User: How can an antibody hold a surface crowded with arginines, with a few acids set among them and only scattered greasy patches to rest on? The target here is a DUF2914 domain-containing protein from Acetobacteraceae, possibly one domain of a longer chain.

Target sequence: MQPKLRTARMTVYLADGEPSFTEECHVRLNPSTNGLEVIYTDHNGQEVAYQGAERGPGHWRLRCPQNGGEASLHAFPGSLIYEGWWVECGIEGMWRIAIDAESE

Starting antibody, heavy then light variable domain: VH: QVHLVQSGAEVKEPGSSVTVSCKASGGDFSNYRASWVRQAPGQGLEWMGGIVPTPGYSTSAQRFQGRVTFTADESTTTVYMDLSSLRSDDTAVYYCARTEWIVSWDDDPFTESMSSSWGQGTLVTVSS VL: EIVMTQSPATLSLSSGERATLSCRASRSIDGDLAWYQQKPGQAPRLLIYDASIRQTGFSARFAGSGSGTEFTLTISSLQSEDSAIYYCQQTDRSQKWTFGQGTKVEIK

In silico complex, binder last:
């Protein structure tokens, strides 16, 4: 059984001090292993996926095979917010990913 | 199972250039990172740099910047290391290595692991 | 730039003894550390990644531990086939690799 994709809002903070921006992404959390996947569309229209297992309580190290990117995210138990650093093709920054609340 | 086969040994004159190739079989070319590591006789391992073939992003160790270029040819599943301005202390075995994360997302439970494969090494001898 | 320092340079032990190899990073690399085994005339083999996760094909006698700046590789009962040079290697978020200088493990 595949975990369901959740819609999320990803705020991107670049290390060079440029203004932050927010875009849509999709998040899956595997309930058995607590594995995490973050999917977004890059500036070329290509689907990009960062994936990884939990390394400690509330901490994930993610890797992106498509571009060699890496990320380190954390969340409090029960939180819909994941945040942390990322690096991709020599560019680094921070993410704040807020999973949209489900209806009801 | 990924197998990496490197080009054969070379003897080069100082000041010349060398290209070492590394051909992969049995793997997905678009989802890995290739690294180049050399080892001078009796010495330890030295990272030279690497490339993510898609999208073609490369990095190099600072001591080789300006002398080394990494390229990839996806049609032949081959990556290349070009080292120029050779000198005697470039005599070494040059290895290519492929790493990738393997994720079994569709399995329950989710699993992940690292795959690492190394070529057989290519001896480059720089003589006077 | 991160410098990886291994100790001891050579570890000579009898078969069945416990081998302990140390690796220090010049700054924190969290758990982004790998160990490699290299036998004469062969390419290195990945032994441990993420500081403590053992590669398929290596005996449970091999165990990695540590985080931050200090890491340890332990071989719980040294066997003749474990005679090799062991390298630690970091890859931090700069996506560059650095190897330690190696620890040679010998059987007396």
């Amino acid at each position: 059984m595949q975990p369901k994709l959740r819609t999320a809002r990803m705020t991107v903070y670049l290390a060079d001090g440029e203004p932050s921006f927010t875009e849509e992404c999709h998040v899956r959390l595997n309930p058995s292993t607590n594995g995490l996947e973050v999917i977004y569309t890059d500036h070329n229209g290509q689907e990009v996926a960062y994936q990884g297992a939990e390394r400690g309580p509330g901490h994930w190290r993610l890797r992106c095979p498509q571009n060699g990117g890496e990320a380190s995210l954390h969340a409090f138990p029960g939180s819909l917010i994941y945040e942390g650093w990322w690096v991709e093709c020599g560019i680094e920054g921070m993410w704040r990913i807020a999973i949209d609340a489900e209806s009801e | 199972q990924v197998h990496l086969v490197q080009s054969g040994a070379e003897v080069k004159e100082p000041g010349s250039s060398v290209t070492v190739s590394c051909k992969a079989s049995g793997g997905d070319f678009s989802n890995y990172r290739a690294s180049w590591v050399r080892q001078a006789p009796g010495q330890g391992l030295e990272w030279m740099g690497g490339i993510v073939p898609t999208p073609g992003y490369s990095t190099s160790a600072q001591r080789f910047q300006g002398r080394v270029t990494f390229t990839a040819d996806e049609s032949t599943t081959t990556v290349y290391m070009d080292l120029s301005s050779l000198r005697s202390d470039d005599t070494a075995v040059y290895y290519c290595a492929r790493t990738e994360w393997i994720v079994s997302w569709d399995d329950d439970p989710f699993t992940e692991s690292m795959s690492s494969s190394w070529g057989q090494g290519t001896l480059v001898t720089v003589s006077s | 730039e991160i410098v990886m320092t291994q100790s001891p340079a050579t570890l000579s032990l009898s078969s069945g003894e416990r081998a302990t190899l140390s690796c220090r990073a010049s700054r924190s690399i969290d758990g982004d550390l790998a160990w490699y085994q290299q036998k004469p005339g062969q390419a290195p083999r990945l032994l441990i990644y993420d500081a403590s996760i053992r590669q398929t094909g290596f005996s449970a006698r091999f165990a990695g531990s540590g985080s931050g700046t200090e890491f340890t590789l332990t071989i719980s009962s040294l066997q003749s086939e474990d005679s090799a040079i062991y390298y630690c290697q970091q890859t931090d978020r700069s996506q560059k690799w650095t190897f330690g200088q190696g620890t040679k493990v010998e059987i007396k």

What does this antibody offer the site before anything changes?

Expert: Everything said here about structure and binding comes from computation, not from laboratory measurement. Numbers simply count along each chain as shown.

The target presents R28, R55, R61 and R63, the acids E37 and E70, and some flatter or greasier ground at P65, G68, W85 and V87. The light chain meets the arginines with acids: D32 pairs with target R55 and R61, and D50 with R55 and R63. Light R93 lies against target W85, while light Q95 hydrogen-bonds to the backbone of G68. From the heavy chain, R33 pairs with target E70, Y57 and P55 cover the C89 region, and W105 and F110 fill the area around G35. This starting antibody is the first template.

User: Take two substitutions together in CDR-H3, heavy W101F/V103F. What happens?

Expert: Predicted binding is improved, by a plain margin, so both phenylalanines enter the template. Heavy W101 packs on target R63, and F101 still does. Heavy V103 rests on target Q51; F103 covers Q51 and reaches G52 as well. Elsewhere, heavy W105 gains a hydrogen bond to Q51 and heavy E112 a salt bridge with R63. The larger aromatic side chain at 103 plausibly adds contact, but the pair is tested together, so neither substitution can claim the gain.

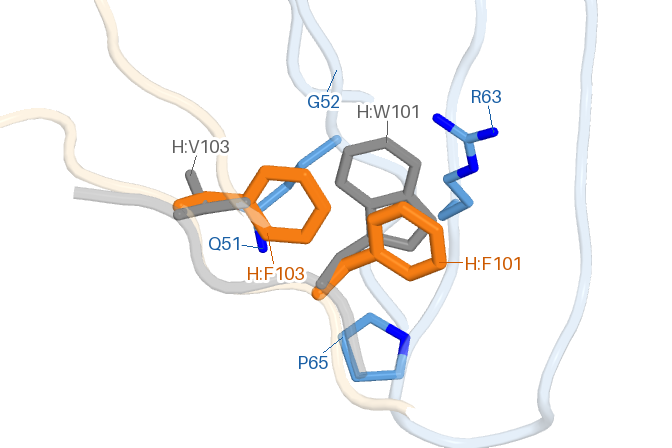
Heavy W101F/V103F near target Q51, G52, R63 and P65, with old side chains gray, new ones orange and target residues blue. Only one of the repeated predictions is pictured each time, with dashes for its possible hydrogen bonds; the text goes by what most predictions agree on, which may be fewer bonds.

User: Next is CDR-H1. What does heavy N31D do?

Expert: Predicted binding is strongly reduced, and the template keeps N31. There, N31 packs on target P65 and its side chain hydrogen-bonds to the P65 backbone. For D31 the model finds no placement it can trust. Trading a neutral amide for a negative charge may upset that hydrogen bond, though without a reliable pose this remains a guess.

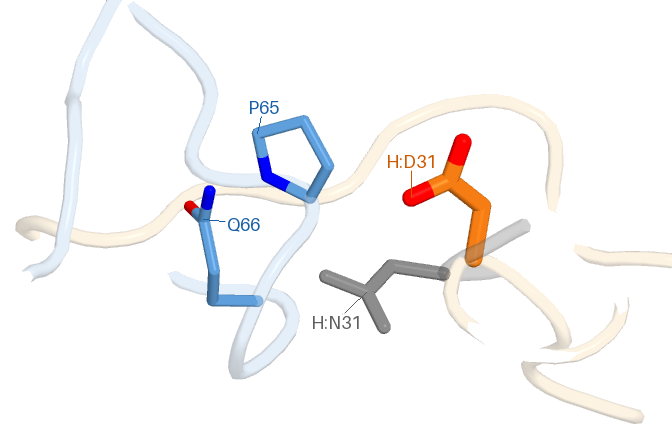
Heavy N31D beside target P65 and Q66, with the variant laid onto the earlier design's pose.

User: And heavy D107N, which also removes or adds a single charge, this time in CDR-H3?

Expert: It leaves predicted binding essentially unchanged, so D107 stays. Neither the aspartate nor the asparagine keeps a steady contact with the target. The likely reason is simple: a charge that touches nothing has little to lose when it is neutralized.

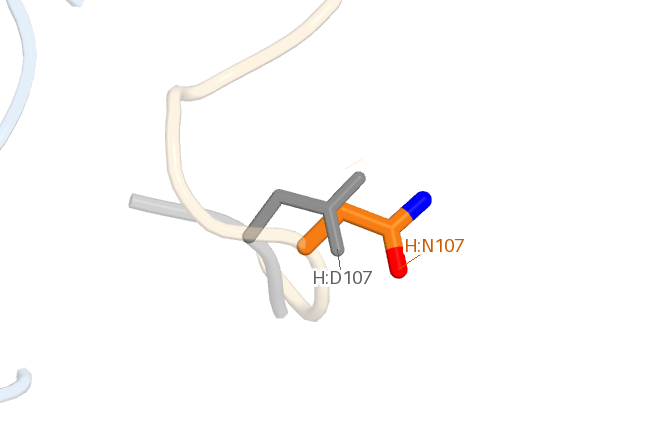
Heavy D107N, with no target residue close enough to be drawn.

User: In CDR-H2, what about heavy V52W, a small aliphatic side chain exchanged for a large aromatic one?

Expert: Predicted binding is greatly improved, and W52 joins F101 and F103 in the template. Heavy V52 packs on target N67, whereas W52 packs on G68. One contact elsewhere disappears, that of heavy F110 with N30. Glycine has no side chain to get in the way, so a broad indole can plausibly cover surface there that valine is too small to reach.

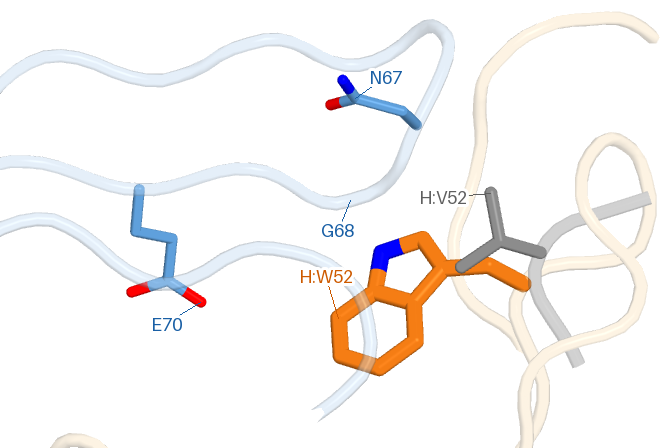
Heavy V52W near target N67, G68 and E70.

User: With W52 in the template, how does heavy N31D behave?

Expert: Here predicted binding is about the same, and N31 is retained. Both N31 and D31 pack on target P65 and Q66. In this template N31 shows packing but no hydrogen bond to P65, so there may be less for the new charge to disturb. The effect of aspartate at 31 evidently depends on its surroundings.

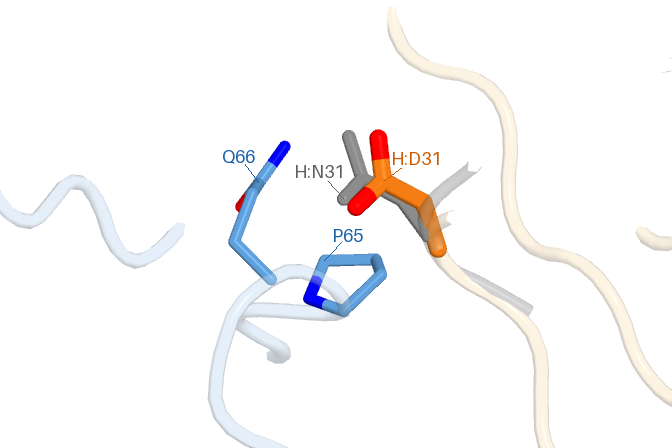
Heavy N31D against target P65 and Q66, in the template that carries W52.

User: Turning to CDR-L3, what follows from light R93S?

Expert: A large reduction in predicted binding, so R93 remains. Light R93 packs on target W85; S93 gives that up and hydrogen-bonds to E70 instead. Some contacts appear, including heavy W52 on N67 and light D32 with R63. Others vanish: heavy N31 on P65, the W105 hydrogen bond to Q51 and the E112 bond to the A53 backbone. Serine is probably too short to cover the tryptophan as arginine does, and its new polar contact doesn't make up for that.

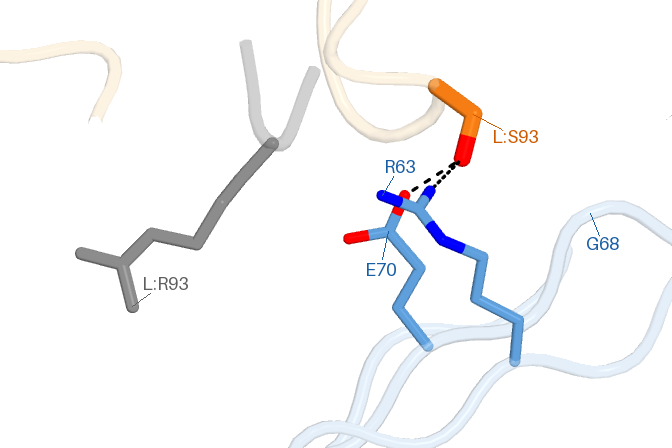
Light R93S near target R63, G68 and E70, with the old binder laid onto the new pose.

User: What if the aromatic ring at heavy 103 gives way to a branched aliphatic, F103I?

Expert: Predicted binding is much reduced, and the template holds on to F103. The phenylalanine packs on target Q51 and P65; I103 keeps only Q51. Heavy W105 also loses its hydrogen bond to Q51, while D106 gains a backbone bond to Q2 and F110 a contact with T33. Isoleucine is smaller and lacks the flat ring, which may be why it no longer spans both residues.

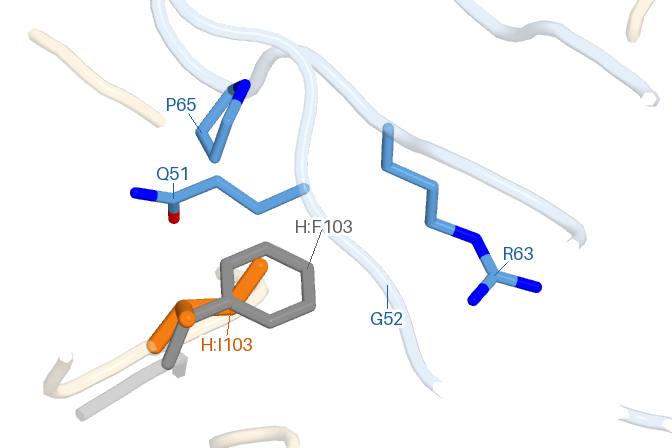
Heavy F103I near target Q51, G52, R63 and P65.

User: Consider two neighbors in CDR-L3, light T91Y/D92V.

Expert: This candidate has strongly reduced predicted binding and is set aside. T91 and D92 make no steady contact in the template; Y91 and V92 only graze target R63 and R61. Light D30 and D32 pick up salt bridges with R61 and R63, but D32 also comes close to E70, where like charges should repel. Meanwhile light D50 loses R63, Q95 loses the G68 backbone and heavy N31 loses P65. The two substitutions can't be told apart here.

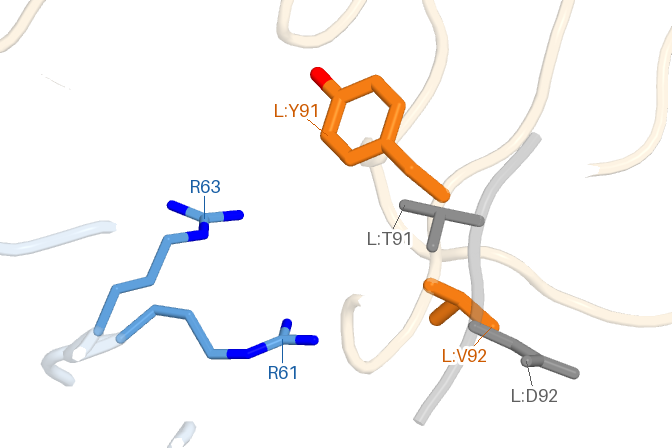
Light T91Y/D92V near target R61 and R63, with the old binder laid onto the new pose.

User: Now one change on each chain, heavy N31F and light D32E?

Expert: Predicted binding falls a long way, and neither substitution is kept. Heavy N31 packs on target P65 and Q66, but F31 holds only Q66. Light D32 pairs with R61, while the longer E32 pairs with R63, and the backbone of light D30 bonds to R61. Since the negative charge survives, its loss can't be the explanation; the extra length may shift the pairing. How much each change costs is unresolved.

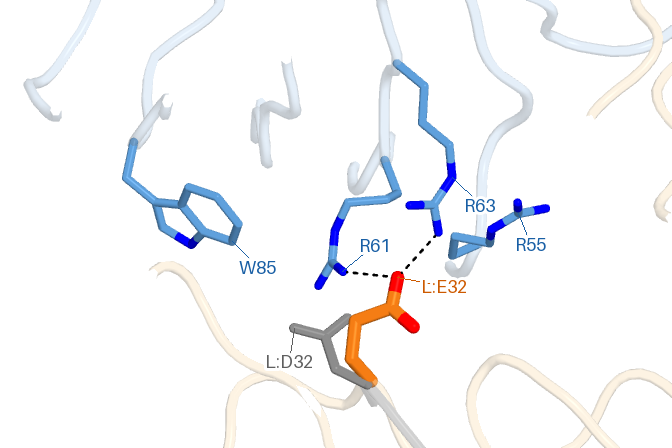
Light D32E, from the candidate that also carries heavy N31F, near target R55, R61, R63 and W85.

User: How does heavy N31D combine with light R93S?

Expert: Poorly: predicted binding is much reduced, and the template stands. D31 touches target P65 and Q66 only lightly, and S93 just brushes E70, with the packing on W85 gone. Light S94 gains a bond to the G68 backbone, yet heavy W105 and E112 lose theirs to Q51 and A53. N31D alone changes little in this template and R93S alone costs a lot, so the lost arginine is the likelier cause.

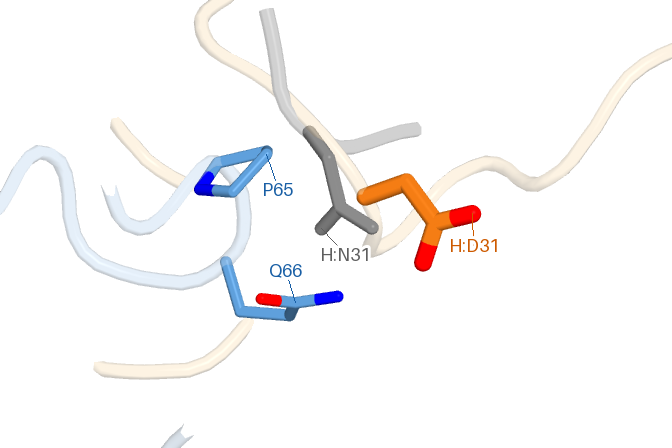
Heavy N31D, from the candidate that also carries light R93S, beside target P65 and Q66.

User: And heavy N31D with light Q95R, which brings a positive charge into CDR-L3?

Expert: Predicted binding drops sharply, so Q95 stays. Light Q95 packs on target V87 and hydrogen-bonds to both E70 and the G68 backbone. Neither R95 nor D31 receives a dependable position. With N31D tolerated by itself, suspicion falls on Q95R or on the combination. Arginine could in principle attract E70, but its bulk and charge may not suit a place where glutamine already fits.

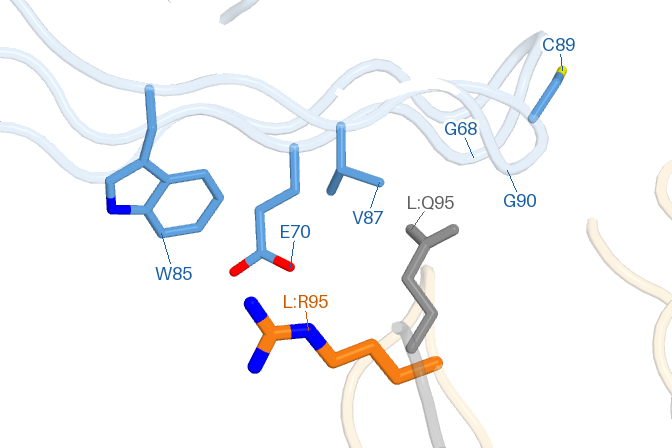
Light Q95R, from the candidate that also carries heavy N31D, near target G68, E70, W85, V87, C89 and G90.

User: What about removing two light-chain acids at once, D30M in CDR-L1 and D50S in CDR-L2?

Expert: Predicted binding is reduced, plainly though less drastically than in the sharpest drops, and both aspartates remain. Light D30 hardly meets target W85, while M30 packs on H59. Light D50 packs on R55 and pairs with R55 and R63; S50 merely brushes R55. Light D32 gains a bridge to R63. An uncharged serine can't replace salt bridges to arginines, which probably hurts, but the share owed to D30M is unknown.

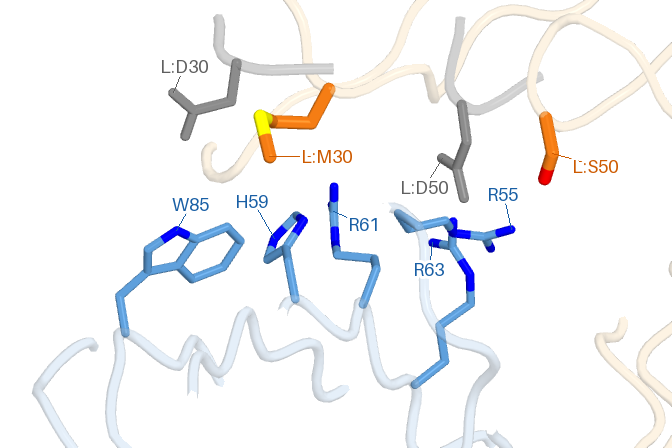
Light D30M/D50S near target R55, H59, R61, R63 and W85.

User: Try heavy N31D together with light D92V.

Expert: The prediction is again much weaker binding, and the template doesn't change. D31 and V92 both lack a trustworthy placement, and D92 has no steady contact to begin with, so the contacts explain little. Because N31D alone is tolerated, D92V or the pairing is suspect. Losing a negative charge near so many arginines may matter even without direct touch.

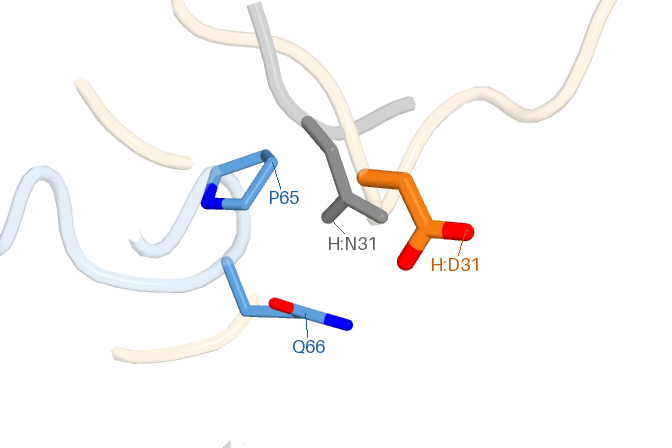
Heavy N31D, from the candidate that also carries light D92V, beside target P65 and Q66.

User: In CDR-H2, what does heavy T54N do?

Expert: Almost nothing: predicted binding is unchanged, and T54 is kept. Threonine and asparagine alike only skim target Q66, though heavy F103 gains a contact with R63. Both side chains are small and polar at the interface's edge, which fits the flat result.

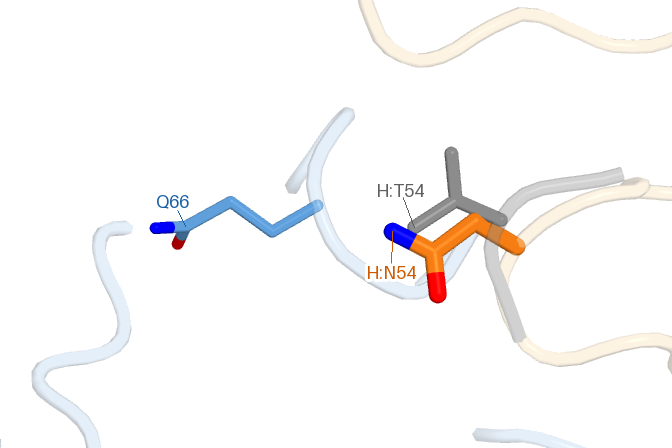
Heavy T54N near target Q66.

User: Light I29V/D92V pairs a mild change with the loss of a charge. Where does that lead?

Expert: To strongly reduced predicted binding, so neither enters the template. No residue involved, old or new, contacts the target steadily. The visible losses lie elsewhere: light Q95 gives up its bonds to target E70 and the G68 backbone, and heavy N31 gives up Q66. Valine resembles isoleucine, so the missing charge at 92 is the likelier culprit, but this pair doesn't prove it.

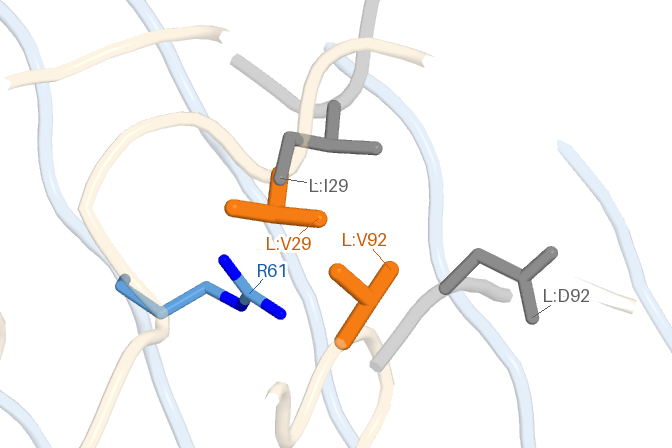
Light I29V/D92V near target R61.

User: Does heavy T99I alter the picture when it comes with light R93S?

Expert: Predicted binding is still far below the template, which is retained. Position 99 has no steady contact with either side chain. S93 only skims target E70, and the packing on W85 is lost once more. Heavy Y32 gains P65 and W52 gains N67, but light D32 loses R61 and heavy E112 loses the A53 backbone. R93S alone already brings a large drop, so T99I's own effect can't be read.

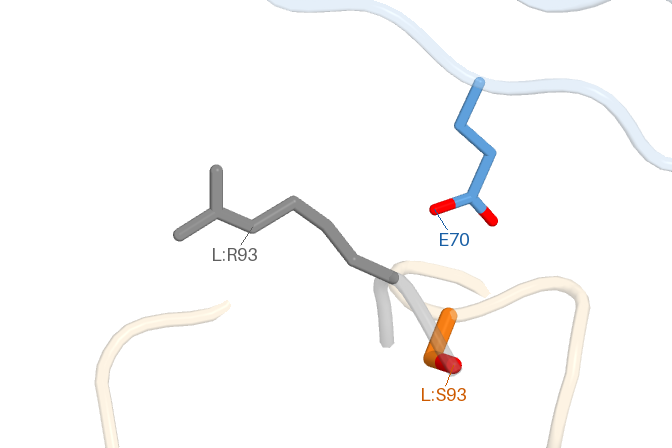
Light R93S, from the candidate that also carries heavy T99I, near target E70, with the old binder laid onto the new pose.

User: And two neighbors in CDR-H1, heavy N31D/Y32F?

Expert: Predicted binding is greatly reduced, leaving the template as it is. D31 keeps only a light touch on target P65 and Q66, and neither Y32 nor F32 has a steady contact. Heavy W105 loses its bond to Q51, and P109 its packing on T33. N31D is tolerated alone, so Y32F or the combination is implicated. Phenylalanine lacks tyrosine's hydroxyl, but the contacts don't show why that would matter.

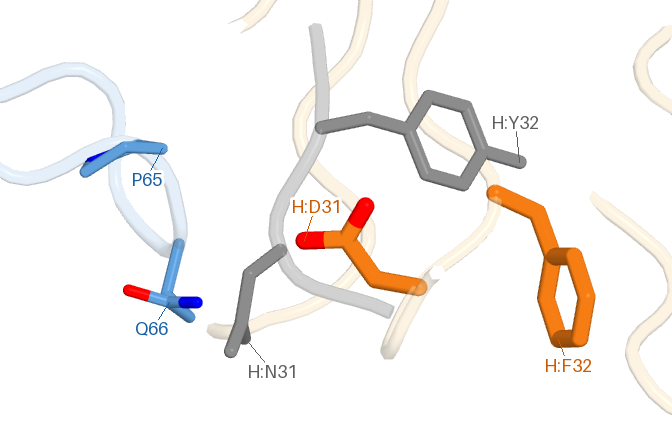
Heavy N31D/Y32F beside target P65 and Q66, with the old binder laid onto the new pose.

User: Which antibody stands as the overall best, and what does it teach about this target?

Expert: It is the starting antibody with heavy V52W, W101F and V103F, and its predicted binding is far better than the start's. The modelled interface carries moderate confidence.

Best design, heavy then light: VH: QVHLVQSGAEVKEPGSSVTVSCKASGGDFSNYRASWVRQAPGQGLEWMGGIWPTPGYSTSAQRFQGRVTFTADESTTTVYMDLSSLRSDDTAVYYCARTEFIFSWDDDPFTESMSSSWGQGTLVTVSS VL: EIVMTQSPATLSLSSGERATLSCRASRSIDGDLAWYQQKPGQAPRLLIYDASIRQTGFSARFAGSGSGTEFTLTISSLQSEDSAIYYCQQTDRSQKWTFGQGTKVEIK

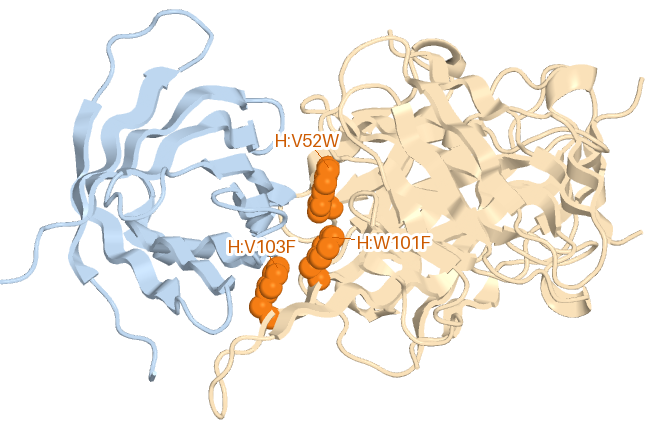
The whole complex, target pale blue and binder pale orange, with the side chains that differ from the start as orange spheres.

The predictions favor broad aromatic surface from the heavy chain. Tryptophan at 52, beside target G68, is the clearest single gain over valine. Phenylalanine at 103 spans Q51 and P65 better than isoleucine; its advantage over valine is seen only together with W101F. Heavy W105, F110 and Y57 also carry contacts, but no substitution tests them.

From the light chain, the site wants acids facing its arginines: D32 toward R61, D50 toward R55 and R63. Changes there came only in pairs, so their separate worth is uncertain. Arginine at 93 should stay against W85, since serine is costly alone and in both pairings. Glutamine at 95 suits E70 and the G68 backbone, and arginine looks like a poor replacement, though it was paired with N31D.

Valine at light 92 is best avoided: every pair containing it does badly, though it is never tested alone. Heavy Y32F deserves similar caution. Heavy N31 is the safer choice over aspartate, which is harmful before W52 is present and neutral after. Heavy 54 and 107 tolerate the polar swaps tried, so they seem to offer freedom rather than grip.